# Shaping a minibinder against a clostridial ACT domain protein

The target is an ACT domain-containing protein from Clostridia. The site spreads across several of its strands, their connecting loops and part of a helix. A 75-residue minibinder meets this surface with a short strand, two helices and the loops between them.

Target sequence: MIIKQLSVFVENKKGRLLSIVEILAENDIDISSLSIADTADFGVLRLIVDKPNEAKAALKEAGIVVKITDVVAVVMEDAPGGVAAALRVVYDNDIDVEYMYAAIGKTTGKALMVLRPSDLEKAEEVLTKAGFGAVNPGDIYRI

Starting binder sequence: SNFYFGANGRLTSEQMLKIFREFVEDFEDADDAEKLMSIVRTYMGSNAGELEEEFEEVLEKLEEKLERFKAEENQ

Predicted starting complex, target first:
């Protein structure tokens, strides 16, 4: 399923990550998954949230450089080999993965896998045909 | 809330160039463009010489967008 990710520039200064998390909490925005990749001077924070447009607006109002990035989300049972099976489908269809990250829902016992593939629509199609795409959109944000 | 923290390691210059290009396409106003220009210049200063022409093209596109946004604000 193609969903909205936040992509956020974060300075490598004490308390900057906390400020972002606090802004989201103050606006009643729930974080389902996150990942950070960095350079010497800043990080790129990647977030899956329940209210992506509101999150972008709140962060932008606070002077934070943020955008929405389209990504593929897969919800699966938290069982051995699930992630590997999904990745094999993607690679067997000649789709590269730029990055991925995951979250495990303690309440649902399901896993959320987030991918940035070289071809979003093809990745969604092949994953759906392999049985990974039959999910309620709300389940992504309730992990 | 349930969530997972992950670290993806250090970004390469090629990865940063792609990220900057994606942000350039998405900006909505002059303030965003100014902030991204500052970020790009900081990155170039720390990573001198690598893909410099490509990062300069990003700055040129940002400058063009900034000029357009400022013109729209004067209406």
């Amino acid at each position: 399923m193609i969903i909205k990710q936040l992509s956020v520039f974060v300075e490598n200064k004490k308390g900057r990550l906390l400020s972002i998390v606090e802004i989201l909490a103050e606006n009643d925005i729930d974080i389902s998954s996150l990942s950070i990749a960095d350079t010497a001077d800043f990080g790129v924070l990647r977030l899956i949230v329940d209210k992506p447009n509101e999150a972008k607006a709140a962060l932008k109002e606070a002077g934070i450089v943020v955008k929405i990035t389209d990504v593929v989300a897969v919800v699966m049972e938290d069982a051995p080999g699930g992630v590997a099976a999904a990745l094999r489908v993607v690679y067997d269809n000649d789709i590269d993965v730029e990055y991925m990250y995951a979250a495990i829902g303690k309440t649902t016992g399901k896993a959320l896998m987030v991918l940035r593939p070289s071809d979003l629509e093809k990745a969604e199609e092949v994953l759906t045909k392999a049985g990974f795409g039959a999910v309620n959109p709300g389940d992504i944000y309730r992990i | 809330s349930n969530f997972y923290f992950g670290a993806n390691g250090r970004l390469t210059s090629e990865q940063m160039l792609k990220i900057f290009r994606e942000f350039v396409e998405d900006f909505e106003d002059a303030d965003d463009a100014e902030k991204l220009m500052s970020i790009v210049r900081t990155y170039m200063g720390s990573n001198a010489g690598e893909l410099e022409e490509e990062f300069e093209e990003v700055l040129e596109k940002l400058e063009e967008k900034l000029e357009r946004f400022k013109a729209e604000e004067n209406q």

Every structure and binding outcome here is a computational prediction, not a measurement. Each round makes one substitution in the baseline, the best design so far, and is compared with it.

## Helix 1 and the stretch leading into it

If we introduce F23->L in helix 1, should we expect the binder to improve?

Prediction: No, expect a large decline. The binder's F23 rests against target S7, F9, V65, V66 and K67. With leucine, the binder cannot be placed reliably on the target. The smaller, branched side chain probably cannot replace the flat ring, and F23 stays.

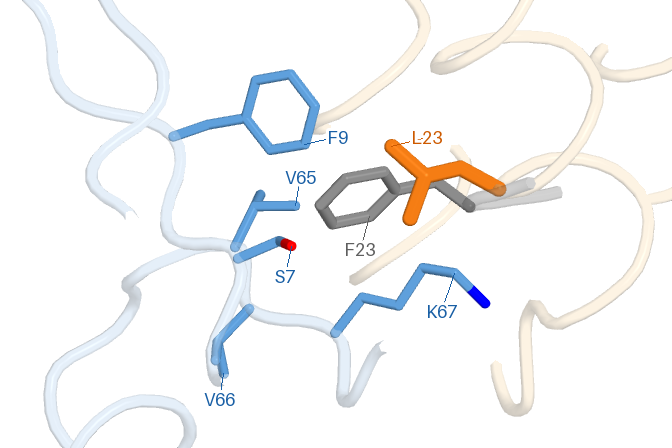
F23->L near target S7, F9, V65, V66 and K67, with the old side chain gray, the new one orange and target residues blue. Only one of the repeated predictions is pictured each time, with dashes for its possible hydrogen bonds; the text follows the consensus of the predictions, so the two can differ.

Does the loop substitution N8->L favour or disfavour binding to the target?

Prediction: It does neither. The binder's N8 hydrogen-bonds to target S35, whereas leucine only grazes target I36. Binder R10 also leaves target T39. Both contacts appear dispensable, but with no gain the baseline stands.

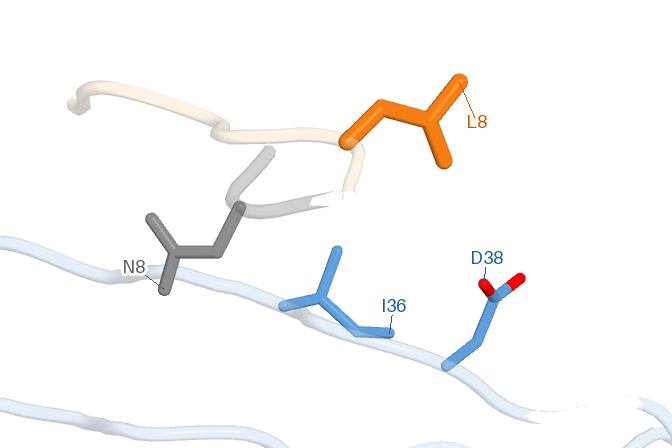
N8->L near target I36 and D38, with the old binder laid onto the new pose.

Is F23->H deleterious to binding of the target?

Prediction: Yes, deleterious. Histidine keeps contact with target F9 and K67 but gives up S7, V65 and V66, and binder M16 loses target F9. A smaller, more polar ring seems to cover this largely nonpolar patch poorly, so phenylalanine remains.

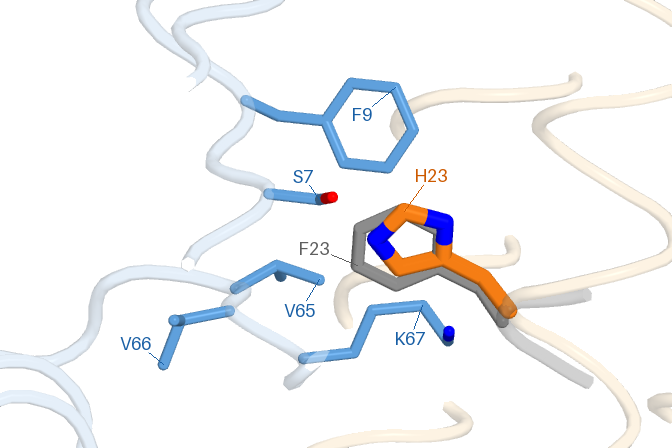
F23->H beside target S7, F9, V65, V66 and K67.

Should we expect N8->E to improve the binder?

Prediction: No, expect no meaningful change. Glutamate keeps the hydrogen bond to target S35 and adds a backbone bond with I36, contact with A37 and a salt bridge to R46. The cost of drawing charged groups out of water may offset these additions. The substitution is not kept.

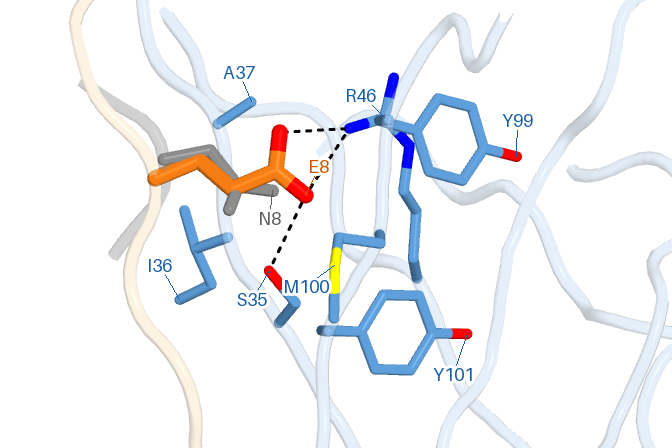
N8->E with target S35, I36, A37 and R46 among the residues drawn.

Does A7->L, in the binder's strand, favour or disfavour binding?

Prediction: It does neither. Alanine only brushes target I36, while leucine settles against it. Binder F5 also reaches that isoleucine, and binder F3 meets target L34. The extra hydrophobic contact brings no computed benefit, and A7 stays.

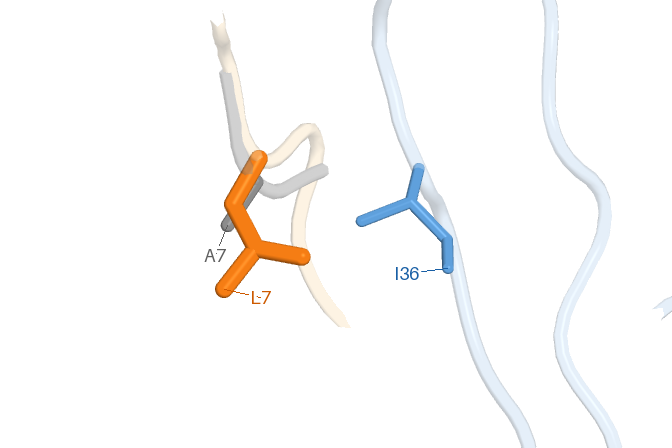
A7->L next to target I36.

Is K18->F, in helix 1, deleterious to binding?

Prediction: Yes, it is. The binder's K18 forms a salt bridge with target E98, although it also lies near the like-charged R116. Phenylalanine still touches E98 but cannot pair with its charge. The lost bridge probably outweighs any relief from repulsion, and lysine is retained.

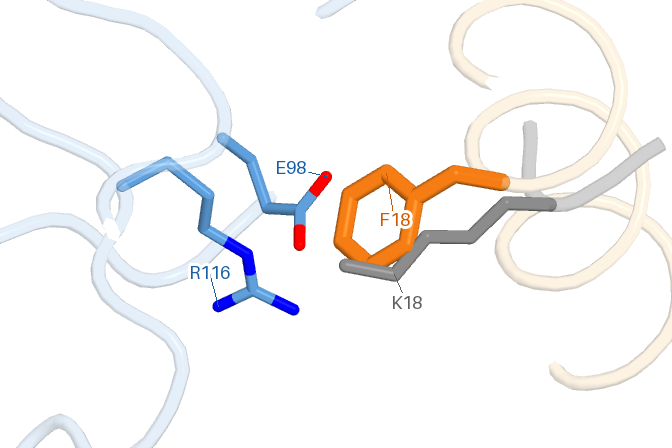
K18->F near target E98 and R116.

## Helix 2 and the loop beside the binder's strand

If we introduce I39->Y in helix 2, should we expect an improvement?

Prediction: Yes, improvement expected. The binder's I39 touches target F9, F42 and V65. Tyrosine keeps them all and extends to E11, so its long ring plausibly covers the nonpolar patch better, with a hydroxyl suited to the polar rim.

Contacts shift elsewhere too: binder G6 gains a backbone hydrogen bond with target L34, while binder I19 leaves target F9. The design with Y39 becomes the baseline.

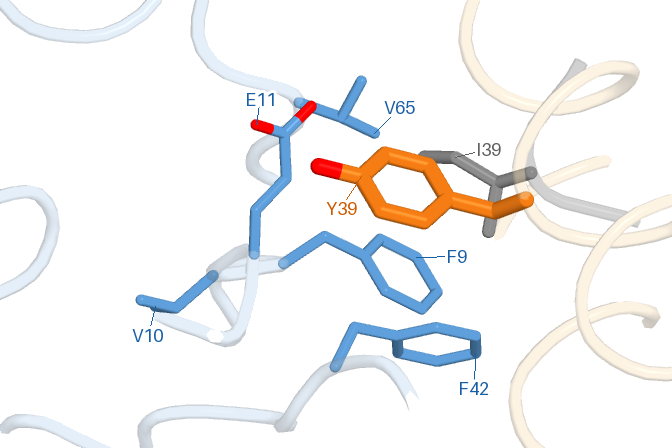
I39->Y among target F9, V10, E11, F42 and V65.

Does Y43->F, one helical turn along, favour or disfavour binding?

Prediction: It does neither. Either ring at binder position 43 lies against target T39 and F42, which suggests that the hydroxyl contributes little. The baseline keeps Y43.

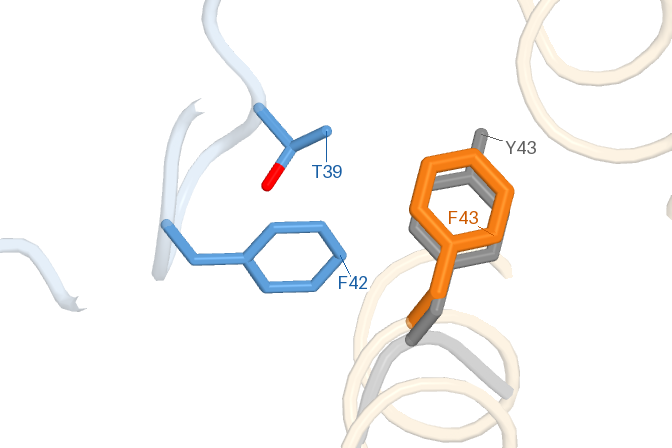
Y43->F beside target T39 and F42.

Is N8->G deleterious to binding?

Prediction: No, it is neutral. In the current baseline, binder N8 hydrogen-bonds to target S35, touches A37 and makes a backbone bond with I36. Glycine preserves only the backbone bond. Together with the leucine and glutamate results, this implies that the side chain matters little. N8 remains.

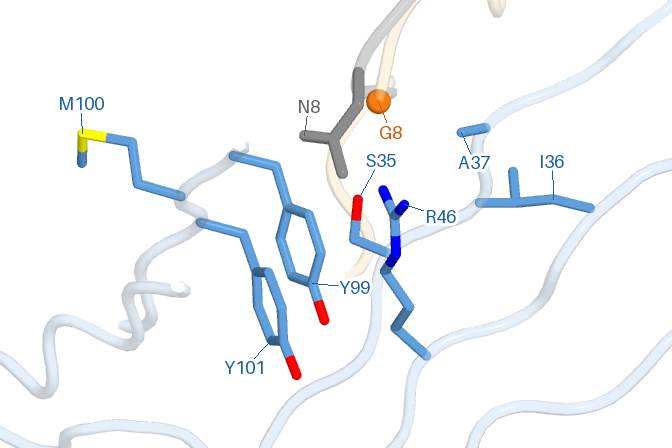
N8->G with target S35, I36, A37 and R46 among the residues drawn.

If we introduce Y39->H, should we expect the binder to improve?

Prediction: No, expect a large decline. Histidine holds on to target F9 and V65 but loses E11 and F42. Farther away, binder S1 loses its hydrogen bond to target D30, and binder F5 trades target L34 for A102.

Since isoleucine also serves better here, the position seems to need hydrophobic bulk that a small polar ring cannot supply. Y39 stays.

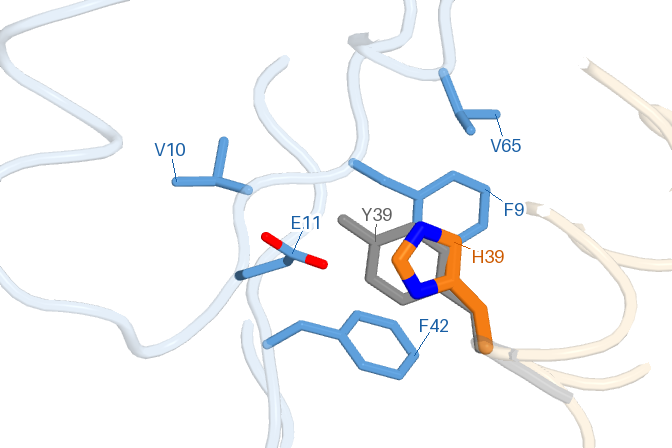
Y39->H among target F9, V10, E11, F42 and V65.

## Helix 1 and its flanking loops

Does I19->W, in helix 1, favour or disfavour binding?

Prediction: It disfavours binding. The binder's I19 sits against target V44, and tryptophan spreads onto S7, F9 and R46 as well. However, binder M16 loses target F9, and binder L11 shifts from target T39 to V44. The bulky ring may disturb its neighbours more than its added contact is worth, and it is not kept.

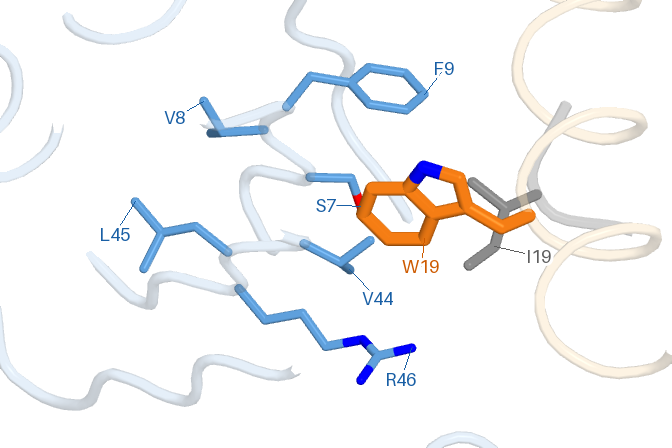
I19->W near target S7, V8, F9, V44, L45 and R46.

Is I19->Y deleterious to binding?

Prediction: Yes, strongly so. Tyrosine touches only target V44, just as isoleucine does, while binder F3 and F5 both lose target L34. A rigid ring may fit badly here and shift the binder, though the local contacts do not explain so large a decline. I19 remains.

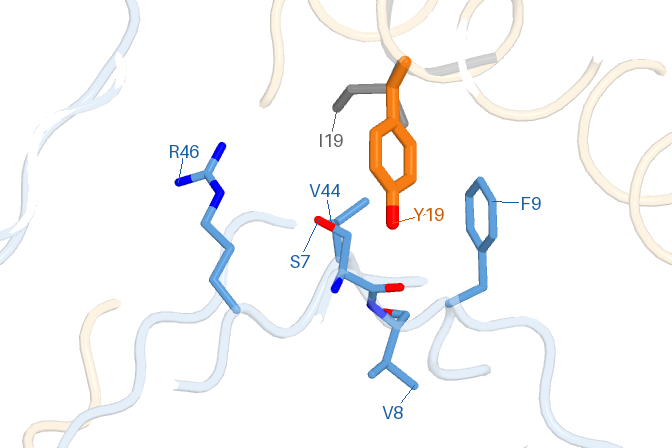
I19->Y near target S7, V8, F9, V44 and R46.

Should we expect F23->Y to improve the binder?

Prediction: No, expect a decline. Tyrosine keeps the contacts with target F9, V65, V66 and K67, and hydrogen-bonds to the backbone of S7 where phenylalanine simply touches that residue. The bond may not repay the cost of burying a hydroxyl. Given the leucine and histidine results too, this spot appears to prefer a full-sized, wholly nonpolar ring, and F23 stays.

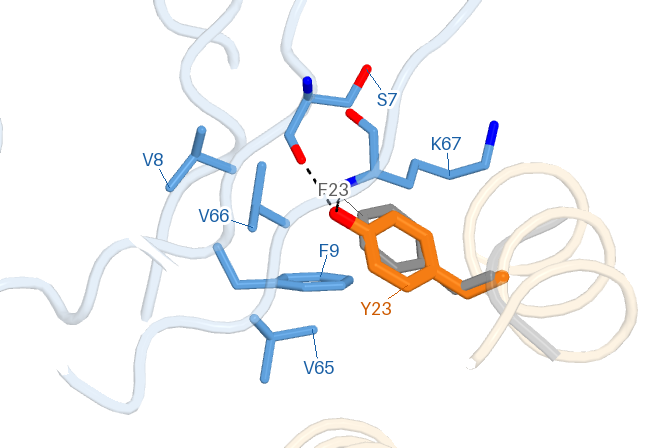
F23->Y beside target S7, V8, F9, V65, V66 and K67.

Does the loop substitution R10->K favour or disfavour binding?

Prediction: It does neither. The binder's R10 lies against target T39 and hydrogen-bonds to its backbone, whereas lysine only skims target D38. Binder N8 also loses its bond to target S35. These polar contacts again seem to count for little, and the baseline is unchanged.

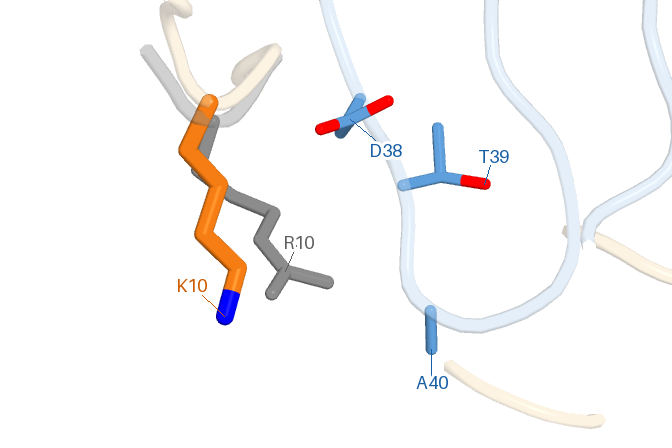
R10->K near target D38, T39 and A40.

Is I19->E deleterious to binding?

Prediction: Yes, deleterious. Glutamate exchanges the contact with target V44 for salt bridges to target R46 and K67. These apparently do not make up for placing a charge beside a hydrophobic surface. With both aromatic replacements also faring worse, a compact aliphatic side chain looks the best fit, and I19 is retained.

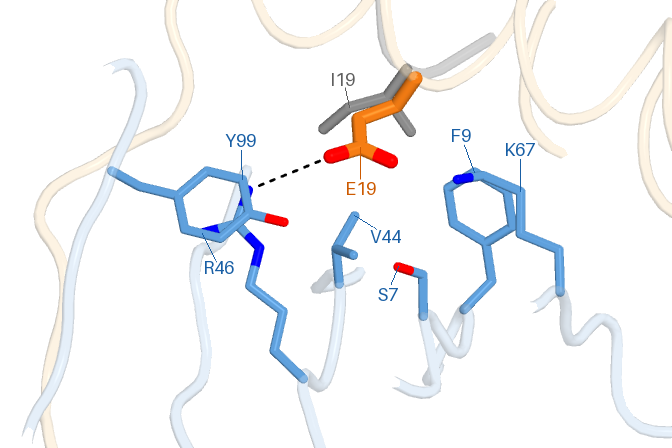
I19->E near target S7, F9, V44, R46, K67 and Y99.

If we introduce F27->L in the loop after helix 1, should we expect an improvement?

Prediction: Yes, improvement expected. The binder's F27 only grazes target V65, and leucine has no lasting contact with the target. Nearby, salt bridges form from binder D26 to target K67 and from binder E28 to target K60, while binder G6 loses its backbone bond with target L34.

The smaller side chain may let the acidic loop settle closer to these lysines. That is uncertain, since the D26 bridge also appears with I19->W and F23->Y, which both decline. L27 is carried forward.

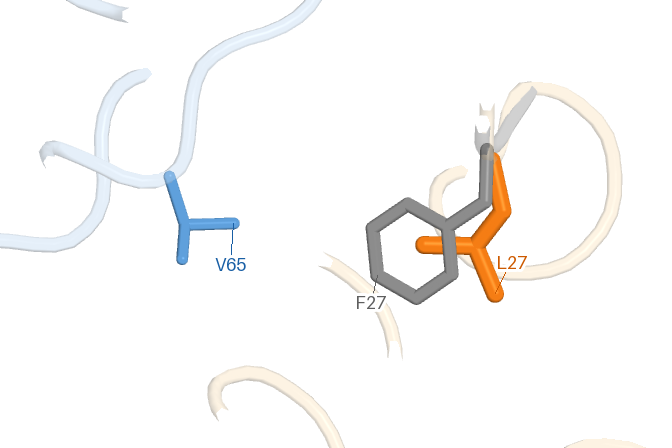
F27->L near target V65.

## The interface as a whole

The best design carries I39->Y and F27->L. It is predicted to bind far better than the starting binder, and its interface is modelled with confidence.

Final binder sequence: SNFYFGANGRLTSEQMLKIFREFVEDLEDADDAEKLMSYVRTYMGSNAGELEEEFEEVLEKLEEKLERFKAEENQ

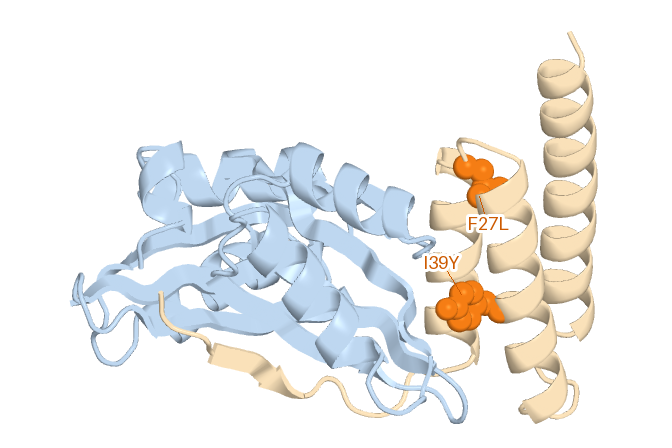
The final complex, with the target pale blue, the binder pale orange and side chains that differ from the start shown as orange spheres.

The predictions favour a well-fitted hydrophobic centre around target F9, F42, V44 and V65. Among the binder residues tried, that means phenylalanine at 23, tyrosine at 39 and compact isoleucine at 19. Binder M16, F20 and L36 also touch target F9, though they are not varied here.

At the edges, the predictions favour lysine over phenylalanine at binder position 18, opposite target E98, and leucine over phenylalanine at 27. The final model also pairs the binder's acidic D26, E28, D29 and D32 with the target's K56, K60 and K67, and anchors binder G9 and L11 to target D38 through backbone hydrogen bonds. Binder positions 7, 8, 10 and 43 accept the alternatives tried without benefit.

The predictions argue against histidine at binder position 23 or 39, leucine or tyrosine at 23, and a large ring or negative charge at 19. On this target, they favour preserving the fit of the hydrophobic centre over gaining a hydrogen bond or salt bridge at its expense.